Researcher: The target is the flagellar export chaperone FliS from Oscillospiraceae: MNPYQKYMQQSVTTMTPGQLLIALYDKAITEINKAIIFIEEKDIPRAHNSIMRVSDIVDALDAHLKVKYEISDNLAALYQYFRERLVQANVKKDPEILKEILPMITDLRDAFFEANKLVK

The starting nanobody, numbered sequentially along its chain, is: QVQLVESGGGLVQAGGSLRLSCAASGNIRVLSAMGWYRQTPGSQRELVATIMVVGKHFAGNTNYVDSVKGRFTISGDNAKNTVYLQMSSLKPEDTAVYYCNLRSFGLGSSDKYDYWGQGTQVTVSS

This is the structural model for those sequences.
Amino acid sequence: MNPYQKYMQQSVTTMTPGQLLIALYDKAITEINKAIIFIEEKDIPRAHNSIMRVSDIVDALDAHLKVKYEISDNLAALYQYFRERLVQANVKKDPEILKEILPMITDLRDAFFEANKLVK
Amino acid sequence: QVQLVESGGGLVQAGGSLRLSCAASGNIRVLSAMGWYRQTPGSQRELVATIMVVGKHFAGNTNYVDSVKGRFTISGDNAKNTVYLQMSSLKPEDTAVYYCNLRSFGLGSSDKYDYWGQGTQVTVSS
């Protein structure tokens, strides 16, 4: 179990499950932007670490949403696509792959943010 | 409401190529799939190819019916919200009305809603 999955399971925070979901998306967006910068600066170890953090966050999001929301096969397939693109971005140190998926992750974050308003 | 505008059909010789286009507009939910289905008279509409869409971005998640794999390629233009079907090595069996589809999904449910274009005829002669 990666540290982000543990974070989602723990109820030690005052955040709702929806707030925790959004926080993980925001962390993924931050780490993707950092990875792009580290790749451009040729800081390969830091780029690797940031990409691995994004991959761990995607795993945590997928696991959490399967339990709570019975997500569609299409959303699960999308998370698998993100994992595969992150592997390729890391192997190739290709910032364009990261720039491709960043707006998709951002749009998902915004959609869940709006959905959380309707639940509350 | 979602609107789908198809173009690119027509008559072509066997072995030839065509490119279909489908532009989407309207209120599209964040998770959807676009693509084409085809239908011959007396048959059910069958899947040809789909591509997943996140917001206004085409993802690399594609699916093809076996009979078109290696011959047809689905792709998208994010800026135009337009999906393309490049059809190559066309066979008389590919003759059908091709319908653009957008399937809209809920994030945490199995709720689905389909939007369809008017269809475009593709005819492949011997």
């Amino acid at each position: 179990m990666n540290p982000y999955q543990k974070y989602m399971q723990q109820s030690v925070t005052t955040m709702t499950p929806g707030q925790l979901l959004i926080a993980l998306y925001d962390k993924a967006i931050t780490e993707i932007n950092k990875a792009i910068i580290f790749i451009e600066e040729k800081d390969i170890p830091r780029a690797h670490n940031s990409i691995m953090r994004v991959s761990d966050i995607v795993d945590a999001l997928d696991a959490h949403l399967k339990v709570k929301y019975e997500i569609s096969d299409n959303l699960a397939a999308l998370y698998q696509y993100f994992r595969e693109r992150l592997v390729q971005a890391n192997v190739k140190k290709d910032p364009e792959i990261l720039k491709e998926i960043l707006p998709m992750i951002t749009d998902l974050r915004d959609a869940f943010f709006e959905a959380n308003k309707l639940v509350k | 409401q979602v609107q789908l505008v198809e173009s690119g059909g027509g008559l072509v010789q066997a072995g030839g190529s065509l490119r279909l286009s489908c532009a989407a507009s309207g209120n599209i939910r964040v998770l959807s799939a676009m693509g084409w289905y085809r239908q011959t008279p007396g048959s059910q509409r069958e899947l040809v190819a789909t591509i997943m869409v996140v917001g206004k971005h085409f993802a690399g998640n594609t699916n093809y019916v076996d009979s078109v794999k290696g011959r047809f390629t689905i792709s998208g233009d994010n800026a135009k919200n337009t999906v393309y079907l490049q059809m190559s090595s066309l066979k008389p069996e590919d003759t059908a009305v091709y319908y653009c589809n957008l399937r809209s999904f809920g994030l945490g449910s199995s709720d689905k809603y389909d939007y369809w274009g008017q269809g475009t005829q593709v005819t492949v002669s011997s």

Modeller: All structures and effects on binding here are computed predictions, not measurements.

Researcher: How does G108Y/Y113D change binding?

Modeller: It greatly boosts predicted binding and becomes the baseline. In CDR3, G108 only grazes the target, whereas tyrosine lies against target Y69, F112 and A115 and hydrogen-bonds to N116. Binder position 113 has no steady contact either way. The new ring and hydrogen bond plausibly explain the gain, though the edits are not separated.

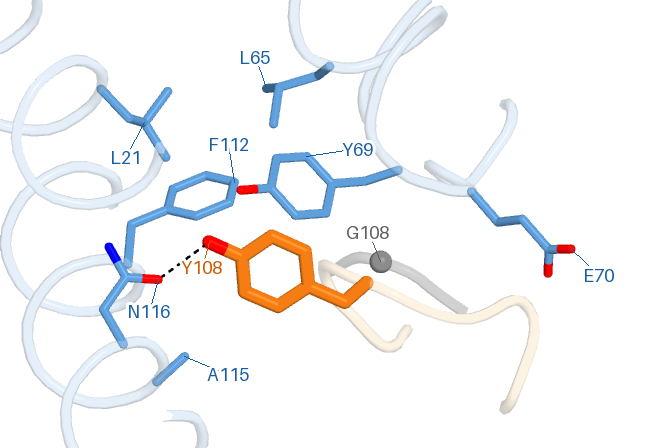
G108Y (old side chain gray, new orange) beside target Y69, F112, A115 and N116 (blue). Dashes in these pictures mark polar contacts in a single prediction; the text follows the consensus of the predictions, so the two can differ.

Researcher: If the binder carried L31I/A59G, would binding get stronger?

Modeller: No, it is predicted to weaken. In CDR1, isoleucine keeps target L75 but trades N74 for L108. In CDR2, losing alanine's methyl removes packing against target Y81 and M104, leaving a backbone hydrogen bond to Y81. Binder H57 gains a hydrogen bond to target D107, apparently too little compensation.

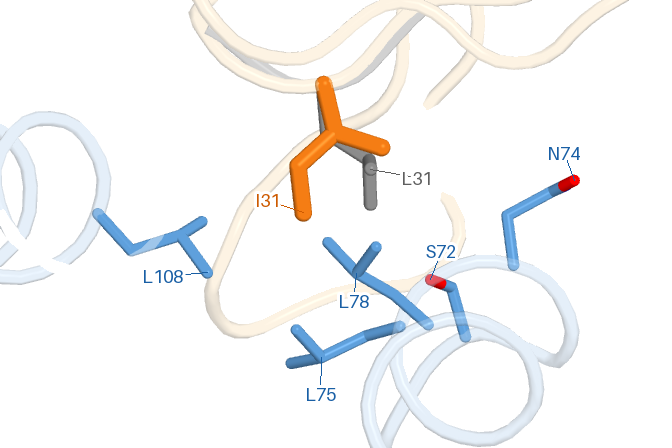
L31I with target N74, L75 and L108.

Researcher: Is V30L/Y108F better, worse or the same as the baseline?

Modeller: Far worse in the prediction, with no reliable placement of the binder. V30 normally fits against target D107, L108 and A111, where leucine may be too long. Phenylalanine lacks the hydroxyl for bonding to target N116. Either could contribute.

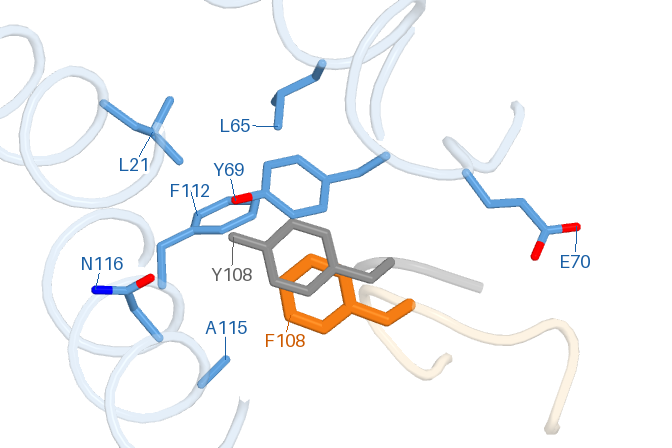
Y108F with target Y69, F112, A115 and N116.

Researcher: Is L107G/S109A likely to gain or lose affinity?

Modeller: It is expected to lose a great deal, and its bound position is uncertain. Glycine removes the CDR3 leucine that covers target A111 and F112. Binder S109 bonds to target E70 backbone to backbone, which alanine could in principle preserve, so I suspect the missing leucine more.

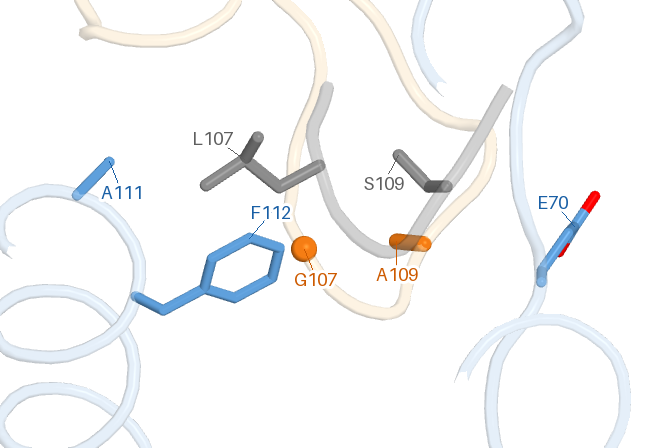
L107G/S109A with target E70, A111 and F112.

Researcher: Is Y108R bad news for binding?

Modeller: Yes, the prediction is weaker. Arginine only brushes target E70 and V119, giving up tyrosine's packing and its hydrogen bond to N116. A flexible, charged chain seems a poor substitute for a ring on this largely nonpolar patch.

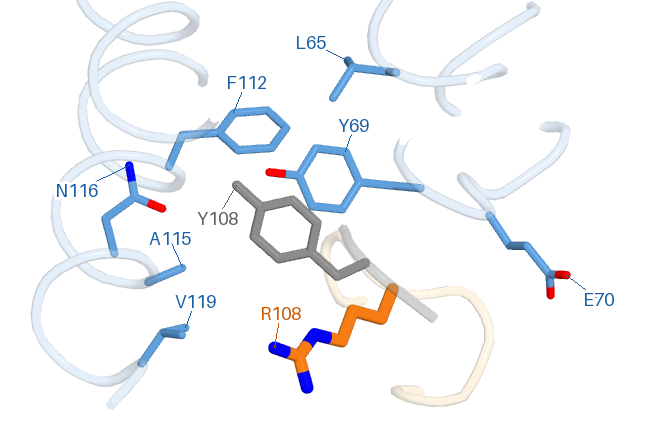
Y108R with target E70, F112, N116 and V119.

Researcher: What does L31I/F58M do to binding?

Modeller: It erodes modelled binding. Isoleucine again exchanges target N74 for L108, while CDR2 position 58 hardly reaches target M104 with either side chain. Both variants with I31 decline, suggesting that branching near the backbone fits poorly here, but each includes another edit.

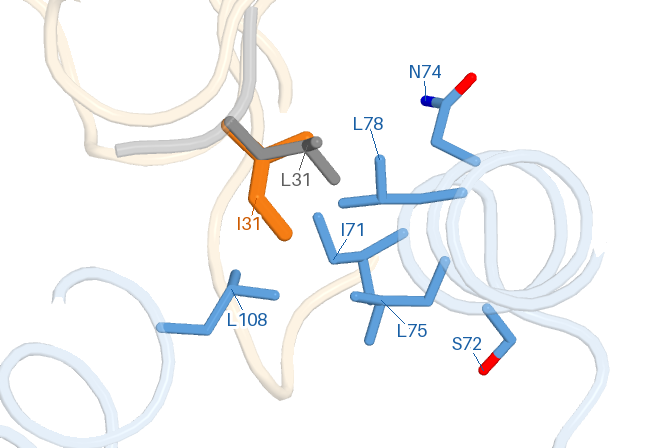
L31I beside target N74, L75 and L108.

Researcher: Would L107D strengthen binding?

Modeller: No, it is predicted to weaken sharply. Aspartate shifts from target A111 and F112 to F112 and A115, and neighbouring binder Y108 loses both its A115 contact and its N116 hydrogen bond. A charge on this hydrophobic surface is probably costly and seems to unsettle the loop.

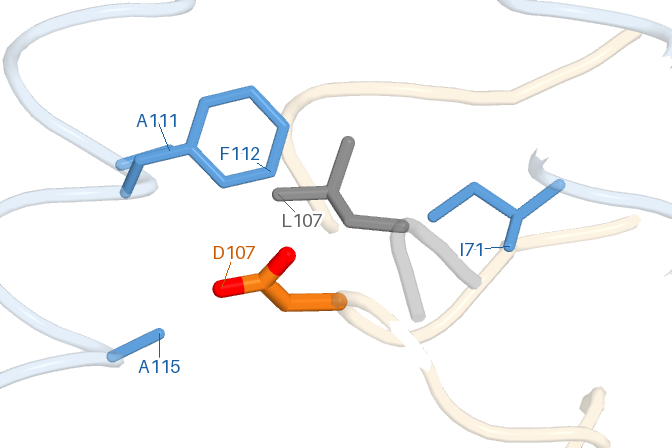
L107D with target A111, F112 and A115.

Researcher: How does V30I compare with the baseline?

Modeller: Its computed binding is worse. Isoleucine keeps target D107 and A111 but loses L108, and binder L31 comes away from target N74. Even one extra carbon appears to disturb CDR1's fit.

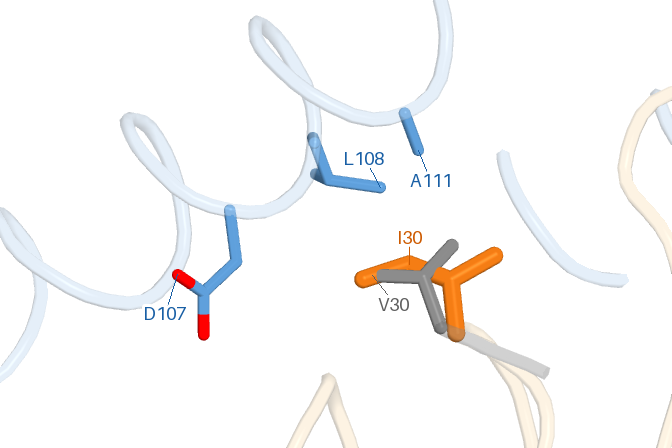
V30I with target D107, L108 and A111.

Researcher: Should G106K/Y108F gain or lose affinity?

Modeller: It is predicted to lose affinity. Phenylalanine retains target F112 and A115, but not Y69 or the N116 hydrogen bond. In CDR3, G106 skims target S72, while lysine finds no steady partner. The missing hydroxyl may matter, as may glycine's lost flexibility.

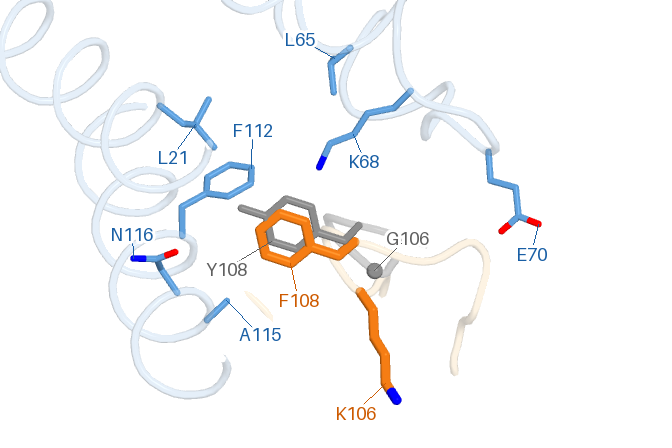
G106K/Y108F with target K68, E70, F112, A115 and N116.

Researcher: Does G55I/Y108V spell trouble?

Modeller: Yes, predicted binding drops steeply, and no dependable binding arrangement emerges. Valine has neither tyrosine's reach across target Y69, F112 and A115 nor its hydroxyl. Isoleucine adds bulk in CDR2, where G55 just grazes target D107. Their effects cannot be separated.

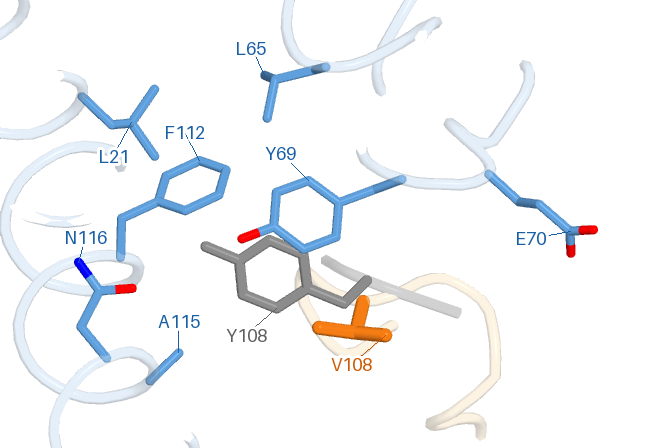
Y108V with target Y69, F112, A115 and N116.

Researcher: How does A33R affect binding?

Modeller: It improves predicted binding and joins the baseline. Alanine at this CDR1 position has no steady target contact, while arginine hydrogen-bonds to target N74. The longer polar side chain apparently supplies a partner for an amide that the binder already packs against.

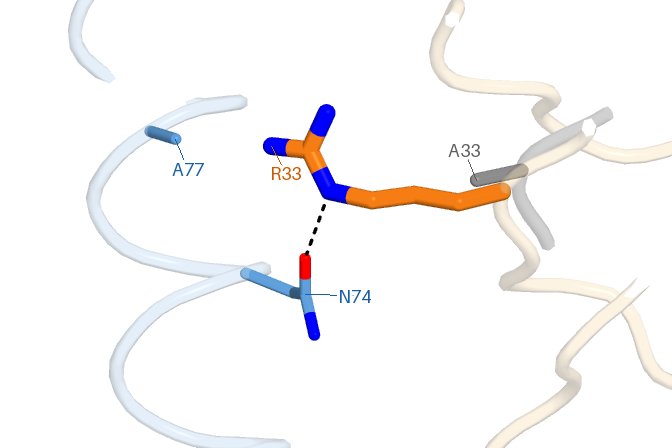
A33R with target N74 and A77.

Researcher: With Y108H/S110M, would the binder hold more tightly?

Modeller: No, more loosely, according to the prediction. Histidine keeps target F112, A115 and the N116 hydrogen bond, and touches V119. Methionine gives CDR3 position 110 a new contact with target Y69, and framework N61 gains a hydrogen bond to the target's A77 backbone. These contacts do not explain the decline.

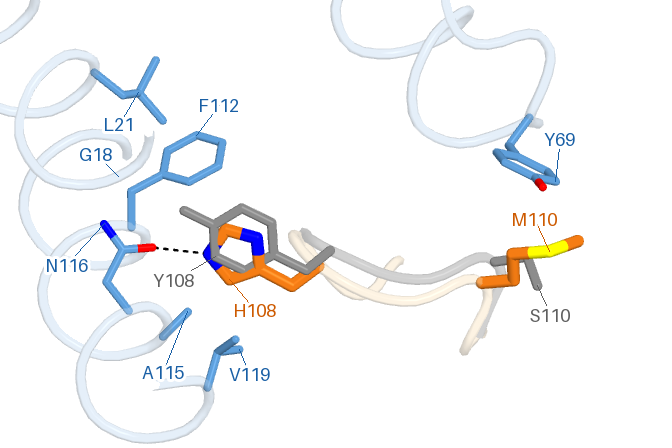
Y108H/S110M with target Y69, F112, A115, N116 and V119.

Researcher: Is R33G/L107P better, worse or the same?

Modeller: Much worse, as modelled. Glycine forfeits the hydrogen bond to target N74. Proline still touches target A111 and F112, and binder L31 picks up target L108. Proline may cover that patch less well or constrain CDR3, but its share of the loss is unclear.

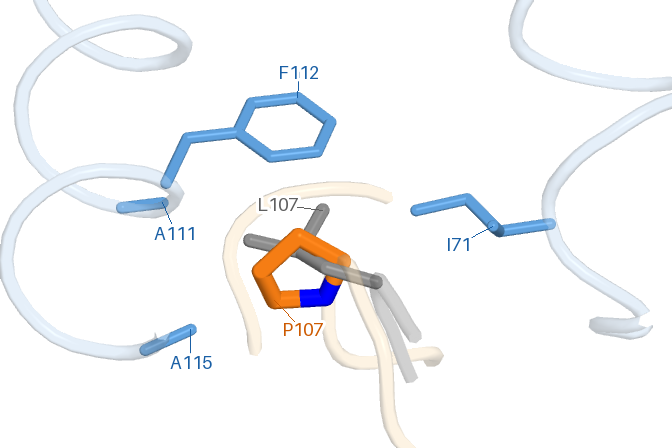
L107P with target A111 and F112.

Researcher: Is R33T/F105E likely to gain or lose affinity?

Modeller: Likely neither; predicted affinity roughly holds, and the baseline stays. Threonine preserves the hydrogen bond to target N74. In CDR3, glutamate packs against N74 as phenylalanine does, adding hydrogen bonds to it and target S72. This polar stretch seems to accept polar partners, although the edits could offset each other.

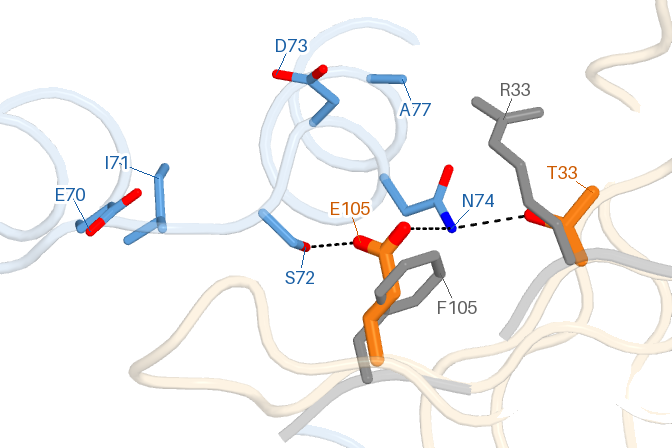
R33T/F105E with target S72 and N74.

Researcher: Is F58G bad news?

Modeller: Yes, computed binding falls. Either residue has only marginal contact with target M104. Binder S110 gains packing against target E70, while binder G60 loses its backbone hydrogen bond to target Y81. Phenylalanine may support CDR2's shape, but the contacts leave the cause open.

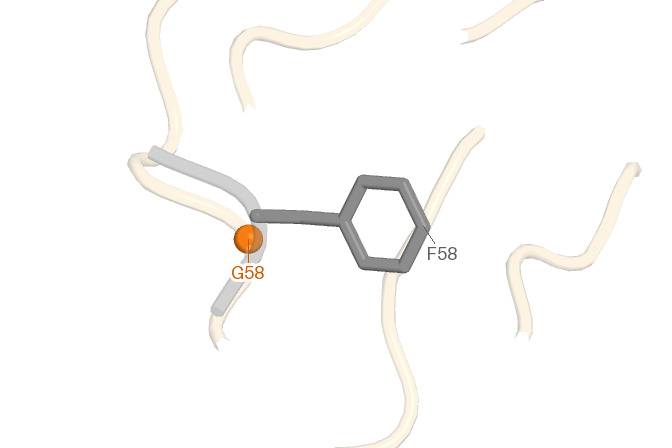
F58G, with no target residue close enough to be drawn.

Researcher: What does I28Y/S110N do to binding?

Modeller: It boosts predicted binding and becomes the baseline. CDR1 position 28 has no steady target contact before or after. Unlike serine, N110 rests against target Y69 and hydrogen-bonds to the E70 backbone. Binder L107 now reaches target I71, binder K112 meets target E70, and binder N61 bonds to the target's A77 backbone, though binder G60 loses its Y81 bond. Asparagine may seat CDR3 against this target loop, but I28Y could contribute indirectly.

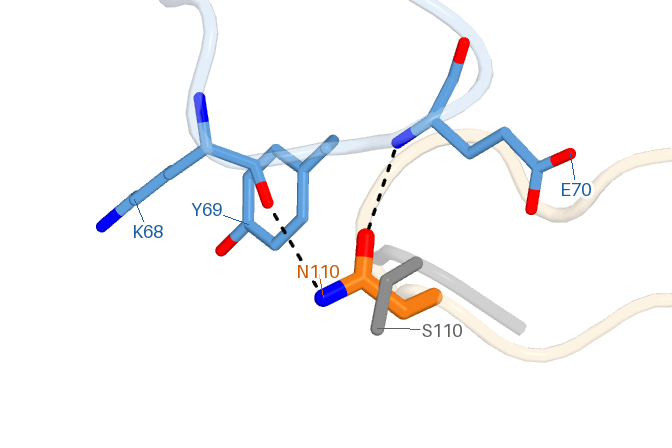
S110N with target K68, Y69 and E70.

Researcher: Would G55Y/G106Y make binding stronger?

Modeller: No, it is predicted to become far weaker. Binder Y55 leans on target D107, where glycine scarcely reaches, but Y106 finds no steady contact, losing glycine's slight touch on target I71. Binder L31 and L107 lose I71 too, and binder F105 loses target E70. Bulky replacements for these glycines probably distort the loops.

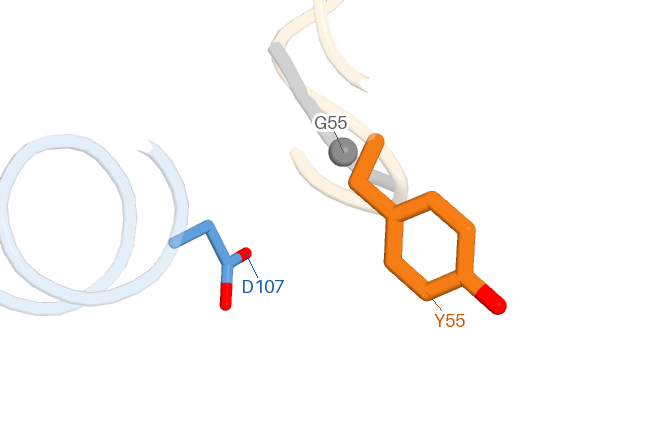
G55Y with target D107.

Researcher: Which design is best overall?

Modeller: The one carrying I28Y/A33R/G108Y/S110N/Y113D, with a confidently modelled interface and far better predicted binding than the start: QVQLVESGGGLVQAGGSLRLSCAASGNYRVLSRMGWYRQTPGSQRELVATIMVVGKHFAGNTNYVDSVKGRFTISGDNAKNTVYLQMSSLKPEDTAVYYCNLRSFGLYSNDKDDYWGQGTQVTVSS

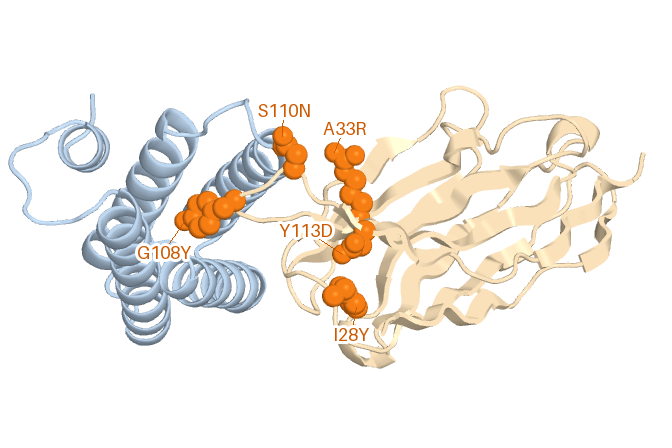
The final complex, target pale blue and binder pale orange, with side chains that differ from the start as orange spheres.

Researcher: What does this target want from a binder?

Modeller: The predictions favor closely fitted hydrophobic side chains on its helices. Binder V30 fits target L108 and A111, L31 meets I71, N74 and L75, and L107 covers I71, A111 and F112. Tyrosine at binder 108 outperforms every alternative tried, packing around target F112 and A115 while bonding to N116. In CDR2, M52, V54, H57 and A59 cover the target surface around L78, Y81 and M104, helped by framework N61, though most go unvaried.

They also favor polar partners alongside that core: a hydrogen-bonding residue at binder 33 for target N74, asparagine at 110 for the E70 backbone, and K112 in a salt bridge with E70. Position 105 appears more tolerant.

They disfavor charge at binder 107 or 108, extra size at 30 and glycine at 58. Less certainly, since the edits come in pairs, they disfavor isoleucine at 31, glycine at 59, glycine or proline at 107, and bulk at 55 and 106.